The target was an IPExxxVDY family protein from a Bacteroidota bacterium, possibly a single domain of it. Its site took in an extended N-terminal stretch, two neighbouring loops with their flanking strands, and a few helical residues. No binder described here was made or tested; the structures and binding effects were all computed.

Target sequence: MVKKLQLDYEDDNEYYYLGISSSINDYQLVFDLNKHLNMNFRRVEAFRFSNNGEEFTYSLYTYIDDDNMVNYYLLANKDVSKRLIPQFKHIDFILIVEGEIIDEEVKTLARDIKKLSRVMLASQLSADNFDKIKGLRYEFDLHLEKVFQNM

Starting sequence of the 90-residue minibinder: GVDPKVIEKYNEVKSKLLEVIGLLSPEKQEQVLAMEAAKAAEILAKVEEHYKGPGVSEDQIMEDFLENMAEYYQMRLDKMRKQLARMPGR

This is the structural model for those sequences.
């Protein structure tokens, strides 16, 4: 008598994270991404996150690529002097990507962003640092649901 | 033979997934279908390896393969439907 096979299918709610180091403002980076990489980021309600009873605000832009079922979220990693993810010391913006995308496409995107003249660094980040911050992923997902409900 | 309910579920989920894949650009459709075909081959290989030996019919192998494929396709369909729900005008 052979035991029935149980295959595990991974949760597909995984985000890809790209870290971007740049001295320009968020709207200037968005202009460069839209113009040179043929993307369509637009500003949405900023992400608010509380740490030790103090609330900080981080700008957020979204690009919804419905033909390819890929969503892009450009999130500032700094509010005044407070970093959203302190472990990302030299990262000014986090580009979050979800949907029908494969590793090679993410690598190509990072390479293309790194070529932008006003970008100093663009590289893939480990999800662990985002996941380590208590409540961050949950609050971000809730914020996105509100954003999509108002669109 | 293979349980007709297993075949029906497999065909139902696969058909729904193909409809959603059809909404993608042609290049993305090709990429996704190729990825899913590779996964199907992987699942079949795992099922065949698991049931290696005497006393297991080809019908039992096929039934377990179709059940696993239906689960995989359902996960894919749920993921794509969640993404679609976030897209205005879809």
């Amino acid at each position: 008598m052979v035991k029935k096979l149980q295959l595990d299918y991974e949760d597909d709610n995984e985000y890809y994270y790209l870290g971007i180091s740049s001295s320009i403002n968020d709207y200037q980076l968005v202009f460069d991404l839209n113009k040179h990489l043929n993307m369509n980021f637009r500003r949405v309600e900023a992400f608010r996150f509380s740490n030790n009873g103090e609330e900080f605000t981080y700008s957020l832009y979204t690009y919804i690529d419905d033909d390819n079922m890929v969503n892009y979220y450009l999130l500032a990693n700094k509010d005044v002097s407070k970093r959203l993810i302190p472990q990302f010391k030299h990262i000014d913006f986090i580009l979050i990507v979800e949907g029908e995308i494969i590793d090679e496409e993410v690598k190509t995107l990072a390479r293309d962003i790194k070529k932008l003249s006003r970008v100093m660094l663009a590289s893939q980040l480990s999800a662990d640092n985002f996941d380590k911050i208590k409540g961050l992923r949950y609050e971000f997902d809730l914020h996105l649901e509100k954003v999509f409900q108002n669109m | 033979g293979v349980d007709p309910k297993v075949i029906e579920k497999y065909n139902e989920v696969k058909s729904k997934l193909l409809e959603v894949i059809g909404l993608l650009s042609p290049e993305k459709q090709e990429q996704v279908l190729a990825m899913e075909a590779a996964k199907a081959a992987e699942i079949l290989a795992k099922v065949e390896e698991h049931y290696k030996g005497p006393g297991v019919s080809e019908d039992q192998i096929m039934e377990d393969f179709l059940e696993n494929m239906a689960e995989y396709y359902q996960m894919r369909l749920d993921k794509m439907r969640k993404q679609l729900a976030r897209m205005p005008g879809r």

Each mutant was compared with the template, the best design so far. Its replacements were kept only if it ranked higher.

## Met80 and Arg86

The first mutant changed methionine 80 to phenylalanine and arginine 86 to glutamate, both in the binder's third helix. Met80 had rested on target Met69 and Glu100, while Arg86 had paired with target Glu98 and Glu145 and touched Phe148. Predicted binding was weaker. Phe80 kept the same partners, but Glu86 retained only Phe148. An acid facing two acids was the likelier cause, although neither replacement was tried alone.

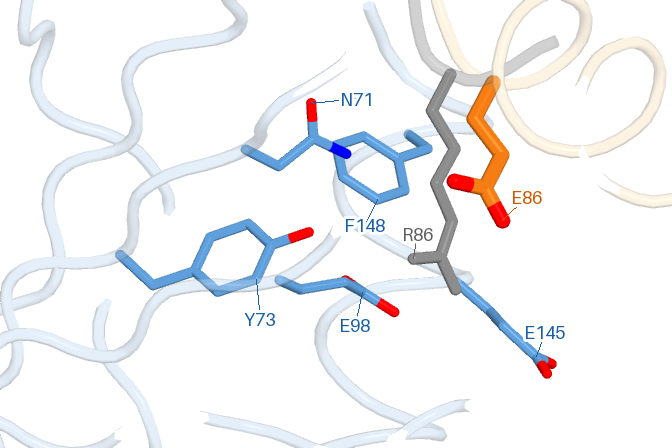
Arginine 86 to glutamate near target Glu98, Glu145 and Phe148, with the old side chain gray, the new one orange and target residues blue. Only one of the repeated predictions is pictured each time, with dashes for its possible hydrogen bonds; the description keeps to bonds found in a majority of the models.

## Gln83

Glutamine 83 to threonine shortened a third-helix residue that had touched target Met69 and hydrogen-bonded to Asn71. Computed binding held level. Thr83 kept Met69 and gave up the hydrogen bond, which apparently contributed little.

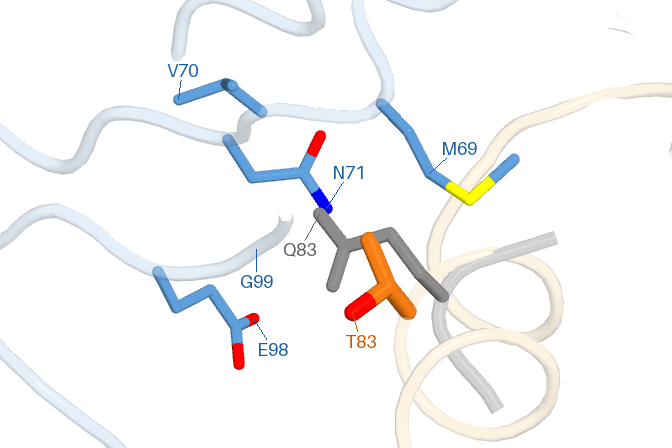
Glutamine 83 to threonine, with target Met69 and Asn71.

## Val47

Valine 47 to isoleucine enlarged a second-helix side chain lying against target Leu5. The mutant ranked about even with the template. Ile47 only grazed Leu5, so the extra carbon seemed to add no useful packing.

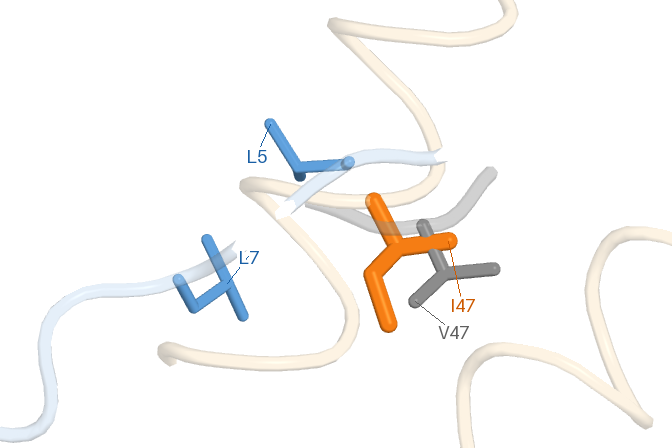
Valine 47 to isoleucine beside target Leu5 and Leu7.

## Gln83 again

Glutamine 83 to methionine removed the amide that had bonded to target Asn71, beside the contact with Met69. Predicted affinity increased, and this mutant became the template. Met83 spread across target Val70, Asn71, Glu98 and Gly99. A flexible, nonpolar side chain probably filled the space between these segments better than glutamine or the short threonine.

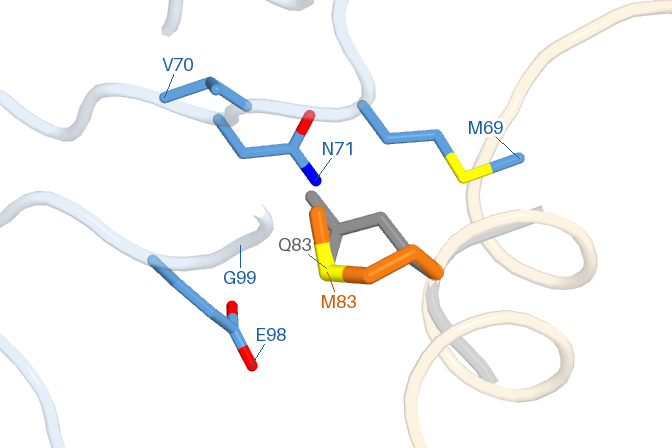
Glutamine 83 to methionine among target Val70, Asn71, Glu98 and Gly99.

## Glu27 and Asn68

Next came glutamate 27 to alanine in the second helix and asparagine 68 to leucine in the third. Glu27 had no lasting target contact; binder Asn68 had touched target Leu7 and hydrogen-bonded to the backbone of Leu5 and Leu7. The pair came out ahead in the prediction and was carried forward. Ala27 stayed clear of the target, while Leu68 nestled against both leucines and formed a hydrogen bond from its own backbone to target Tyr9. Hydrophobic burial was a plausible reason, though the two replacements were not separated.

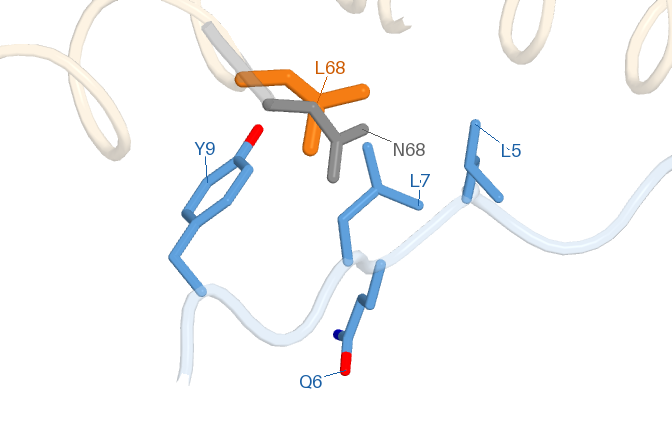
Asparagine 68 to leucine along target Leu5, Leu7 and Tyr9.

## Leu24 and Met83

This mutant combined leucine 24 to methionine, in a loop, with methionine 83 to leucine. Leu24 had touched target Asn68 and Met69, and Met83 had covered Met69 through Asn71, plus Glu98 and Gly99. Predicted binding was essentially unchanged. Met24 traded Asn68 for Glu100, and Leu83 kept every partner except Val70. These similarly sized nonpolar residues may have been interchangeable, or their effects may have cancelled.

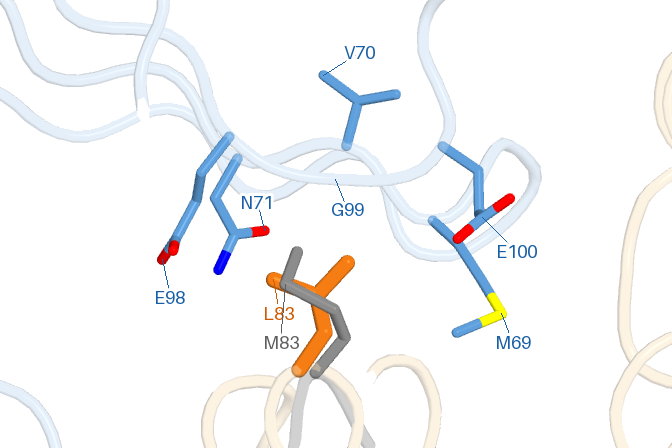
Methionine 83 to leucine, with target Met69, Val70, Asn71, Glu98 and Gly99.

## Pro54 and Asp64

Proline 54 to alanine, in a loop, was paired with aspartate 64 to asparagine, in the third helix. Pro54 had made no persistent target contact, and Asp64 had leaned on target Lys4. Computed binding went up, and both replacements entered the template. Ala54 reached target Val2. Asn64 kept Lys4, added Leu5 and hydrogen-bonded to the Leu5 backbone, as binder Tyr51 lost its bond there. Binder Glu63 also gained a salt bridge to Lys4. Either replacement could have helped seat the target's N-terminus; unlike aspartate, asparagine can donate a side-chain hydrogen bond.

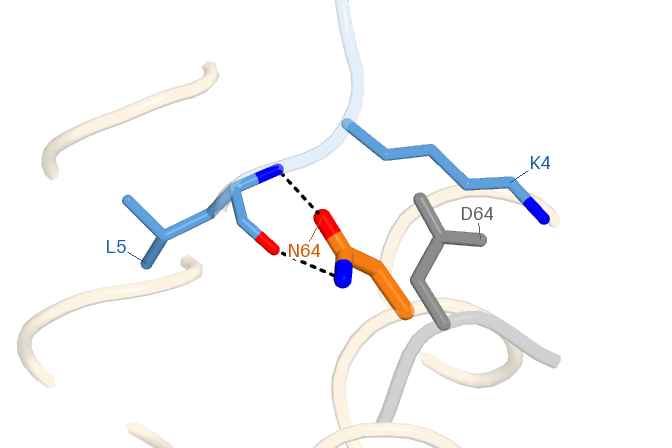
Aspartate 64 to asparagine beside target Lys4 and Leu5.

## Ile43 and Arg90

The replacements were isoleucine 43 to leucine, in the second helix, and arginine 90 to asparagine, at the C-terminus. Ile43 had lain against target Leu7 and Tyr9, and Arg90 had paired with target Asp67. The mutant ranked lower. Leu43 lost Tyr9, Asn90 held no stable contact, and binder Lys46 came off Leu7. Looser packing on the N-terminal stretch may have been responsible, but the arginine's share could not be separated.

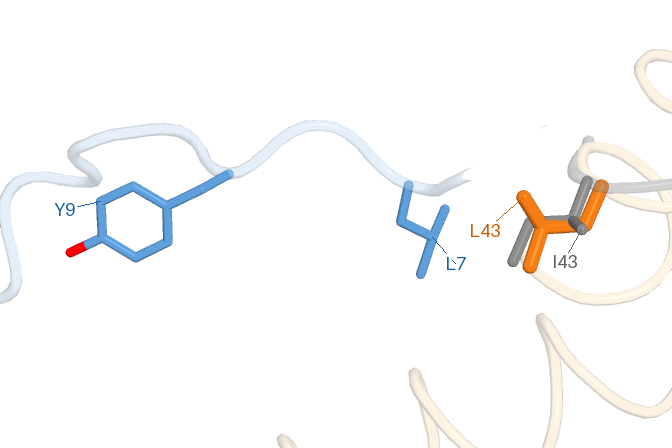
Isoleucine 43 to leucine, with target Leu7 and Tyr9.

## Glu71

Glutamate 71 to lysine reversed the charge of a third-helix residue touching target Tyr9. Predicted affinity stayed about the same. Lys71 also lay against the ring, suggesting that this contact did not depend on the sign of the charge.

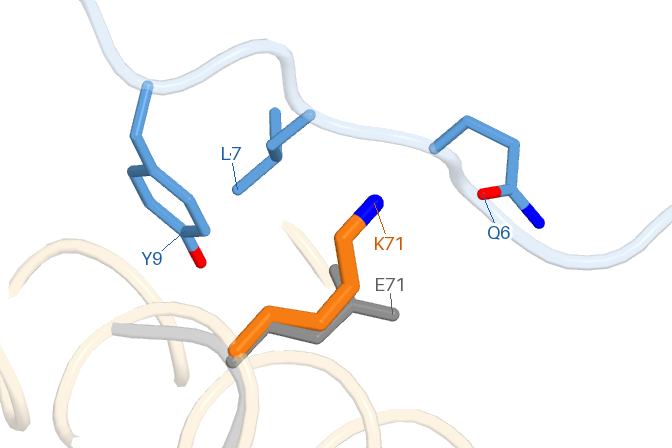
Glutamate 71 to lysine near target Tyr9.

## Lys28

Lysine 28 to methionine removed a charge from the second helix. The lysine had touched target Asn68, hydrogen-bonded to the Glu100 backbone and formed a salt bridge with Glu105. Computed binding went down sharply. Met28 merely rested on Glu100, and binder Gln31 lost target Ile102. Methionine has similar reach but no ammonium group, which had probably anchored this acidic part of the site.

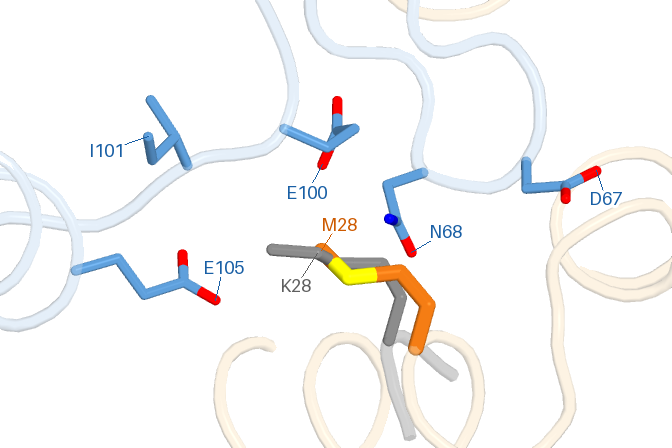
Lysine 28 to methionine among target Asn68, Glu100 and Glu105.

## Met75

Methionine 75 to arginine put a charge on a third-helix position that had contacted target Tyr9. The mutant came out neither ahead nor behind in the prediction. Arg75 kept Tyr9 and gained no salt bridge, so either long side chain seemed able to cover the ring.

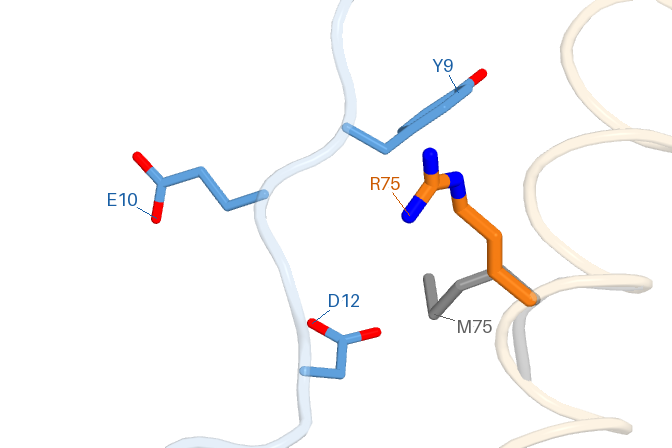
Methionine 75 to arginine, with target Tyr9, Glu10 and Asp12.

## Glu71 again

Glutamate 71 to aspartate shortened the acid lying against target Tyr9. The ranking hardly moved. Asp71 still touched the tyrosine, and together with the lysine mutant this suggested a position tolerant of both length and charge.

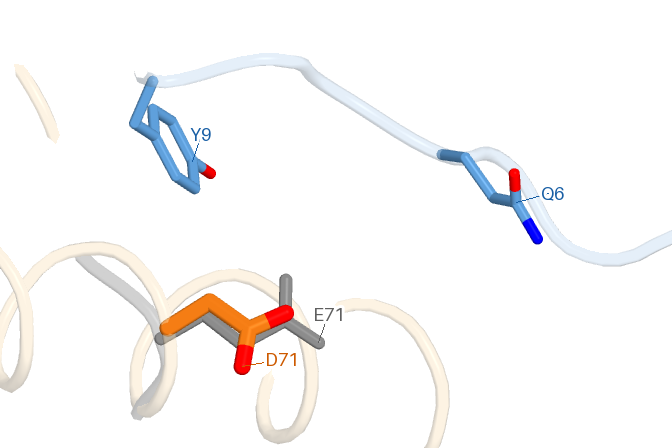
Glutamate 71 to aspartate beside target Gln6 and Tyr9.

## Ile43 and Met87

Isoleucine 43 to tyrosine accompanied methionine 87 to histidine, in the C-terminal loop. Ile43 had touched target Leu7 and Tyr9, and Met87 had touched target Ile64, Asp66 and Met69. Predicted affinity decreased. Tyr43 kept both partners, while His87 gained a hydrogen bond to Asp66 but lost Met69. The polar ring may have suited that largely nonpolar patch poorly, though tyrosine's bulk could also have cost something.

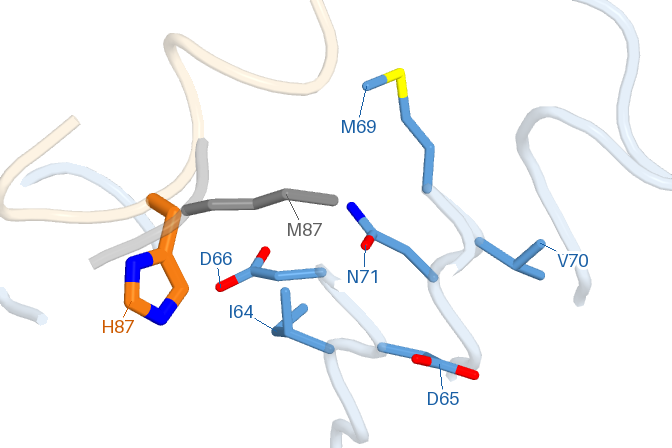
Methionine 87 to histidine near target Ile64, Asp66 and Met69.

## Lys39 and Arg90

Lysine 39 to methionine, in the second helix, came with arginine 90 to glutamine. Lys39 had only brushed target Tyr9, and Arg90 had paired with target Asp67. Computed binding showed no clear change. Neither new residue held a contact, and binder Arg86 lost its links to target Tyr73 and Glu145. The terminal salt bridge thus looked dispensable, which pointed tentatively to position 43 in the earlier Leu43 and Asn90 mutant.

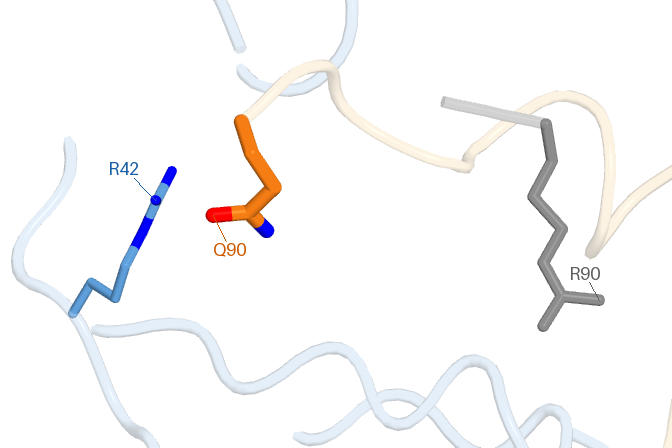
Arginine 90 to glutamine, with the old binder laid onto the new pose and target Arg42 drawn.

## Glu67 and Arg76

Glutamate 67 to tyrosine and arginine 76 to methionine both altered the third helix. Glu67 had formed a salt bridge with target Lys4, and Arg76 another with target Glu100. This mutant came out behind in the prediction. Neither new side chain found a lasting partner. Losing the charge pairs was the likely reason, with the share of each unknown.

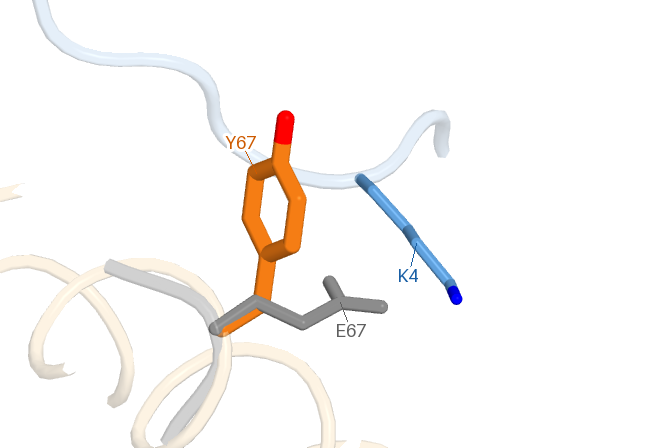
Glutamate 67 to tyrosine beside target Lys4.

## The resulting design

The best design carried glutamate 27 to alanine, proline 54 to alanine, aspartate 64 to asparagine, asparagine 68 to leucine and glutamine 83 to methionine. It ranked far higher than the start, and its interface was predicted with confidence.

Final sequence: GVDPKVIEKYNEVKSKLLEVIGLLSPAKQEQVLAMEAAKAAEILAKVEEHYKGAGVSEDQIMENFLELMAEYYQMRLDKMRKMLARMPGR

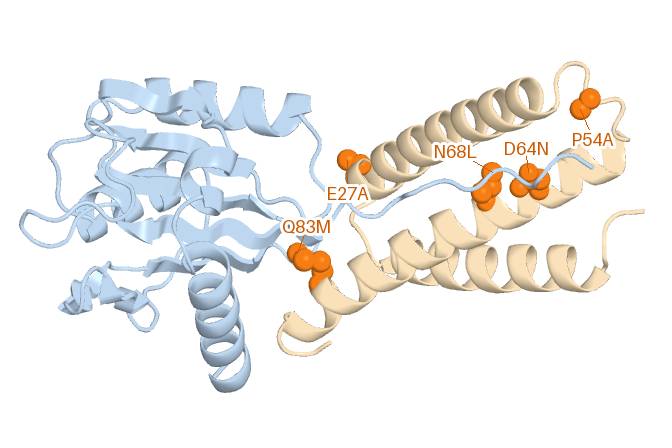
The final complex, with the target pale blue, the binder pale orange and side chains that differ from the start as orange spheres.

## What the predictions favored

At the target's acidic residues, the predictions favored complementary charge. The clearest case was binder Lys28, facing Glu105 and the Glu100 backbone. Paired replacements gave weaker support for Arg76 at target Glu100, Arg86 near Glu98 and, with the charges reversed, Glu67 at Lys4.

Around target Met69, they favored a long nonpolar side chain at binder position 83, with Met80 and Met87 alongside. Along the target's N-terminal stretch, they favored Leu68 and Ile43 against the leucines and Tyr9, Asn64 at the backbone and Ala54 by Val2, although each of these was judged only within a pair.

Binder positions 47, 71 and 75 accepted the alternatives tried without gain, and Arg90 appeared optional. The changes to avoid were removing the charge at 28 and, less certainly, placing an acid at 86, neutralizing 67 and 76 together, reshaping 43 or putting a polar ring at 87.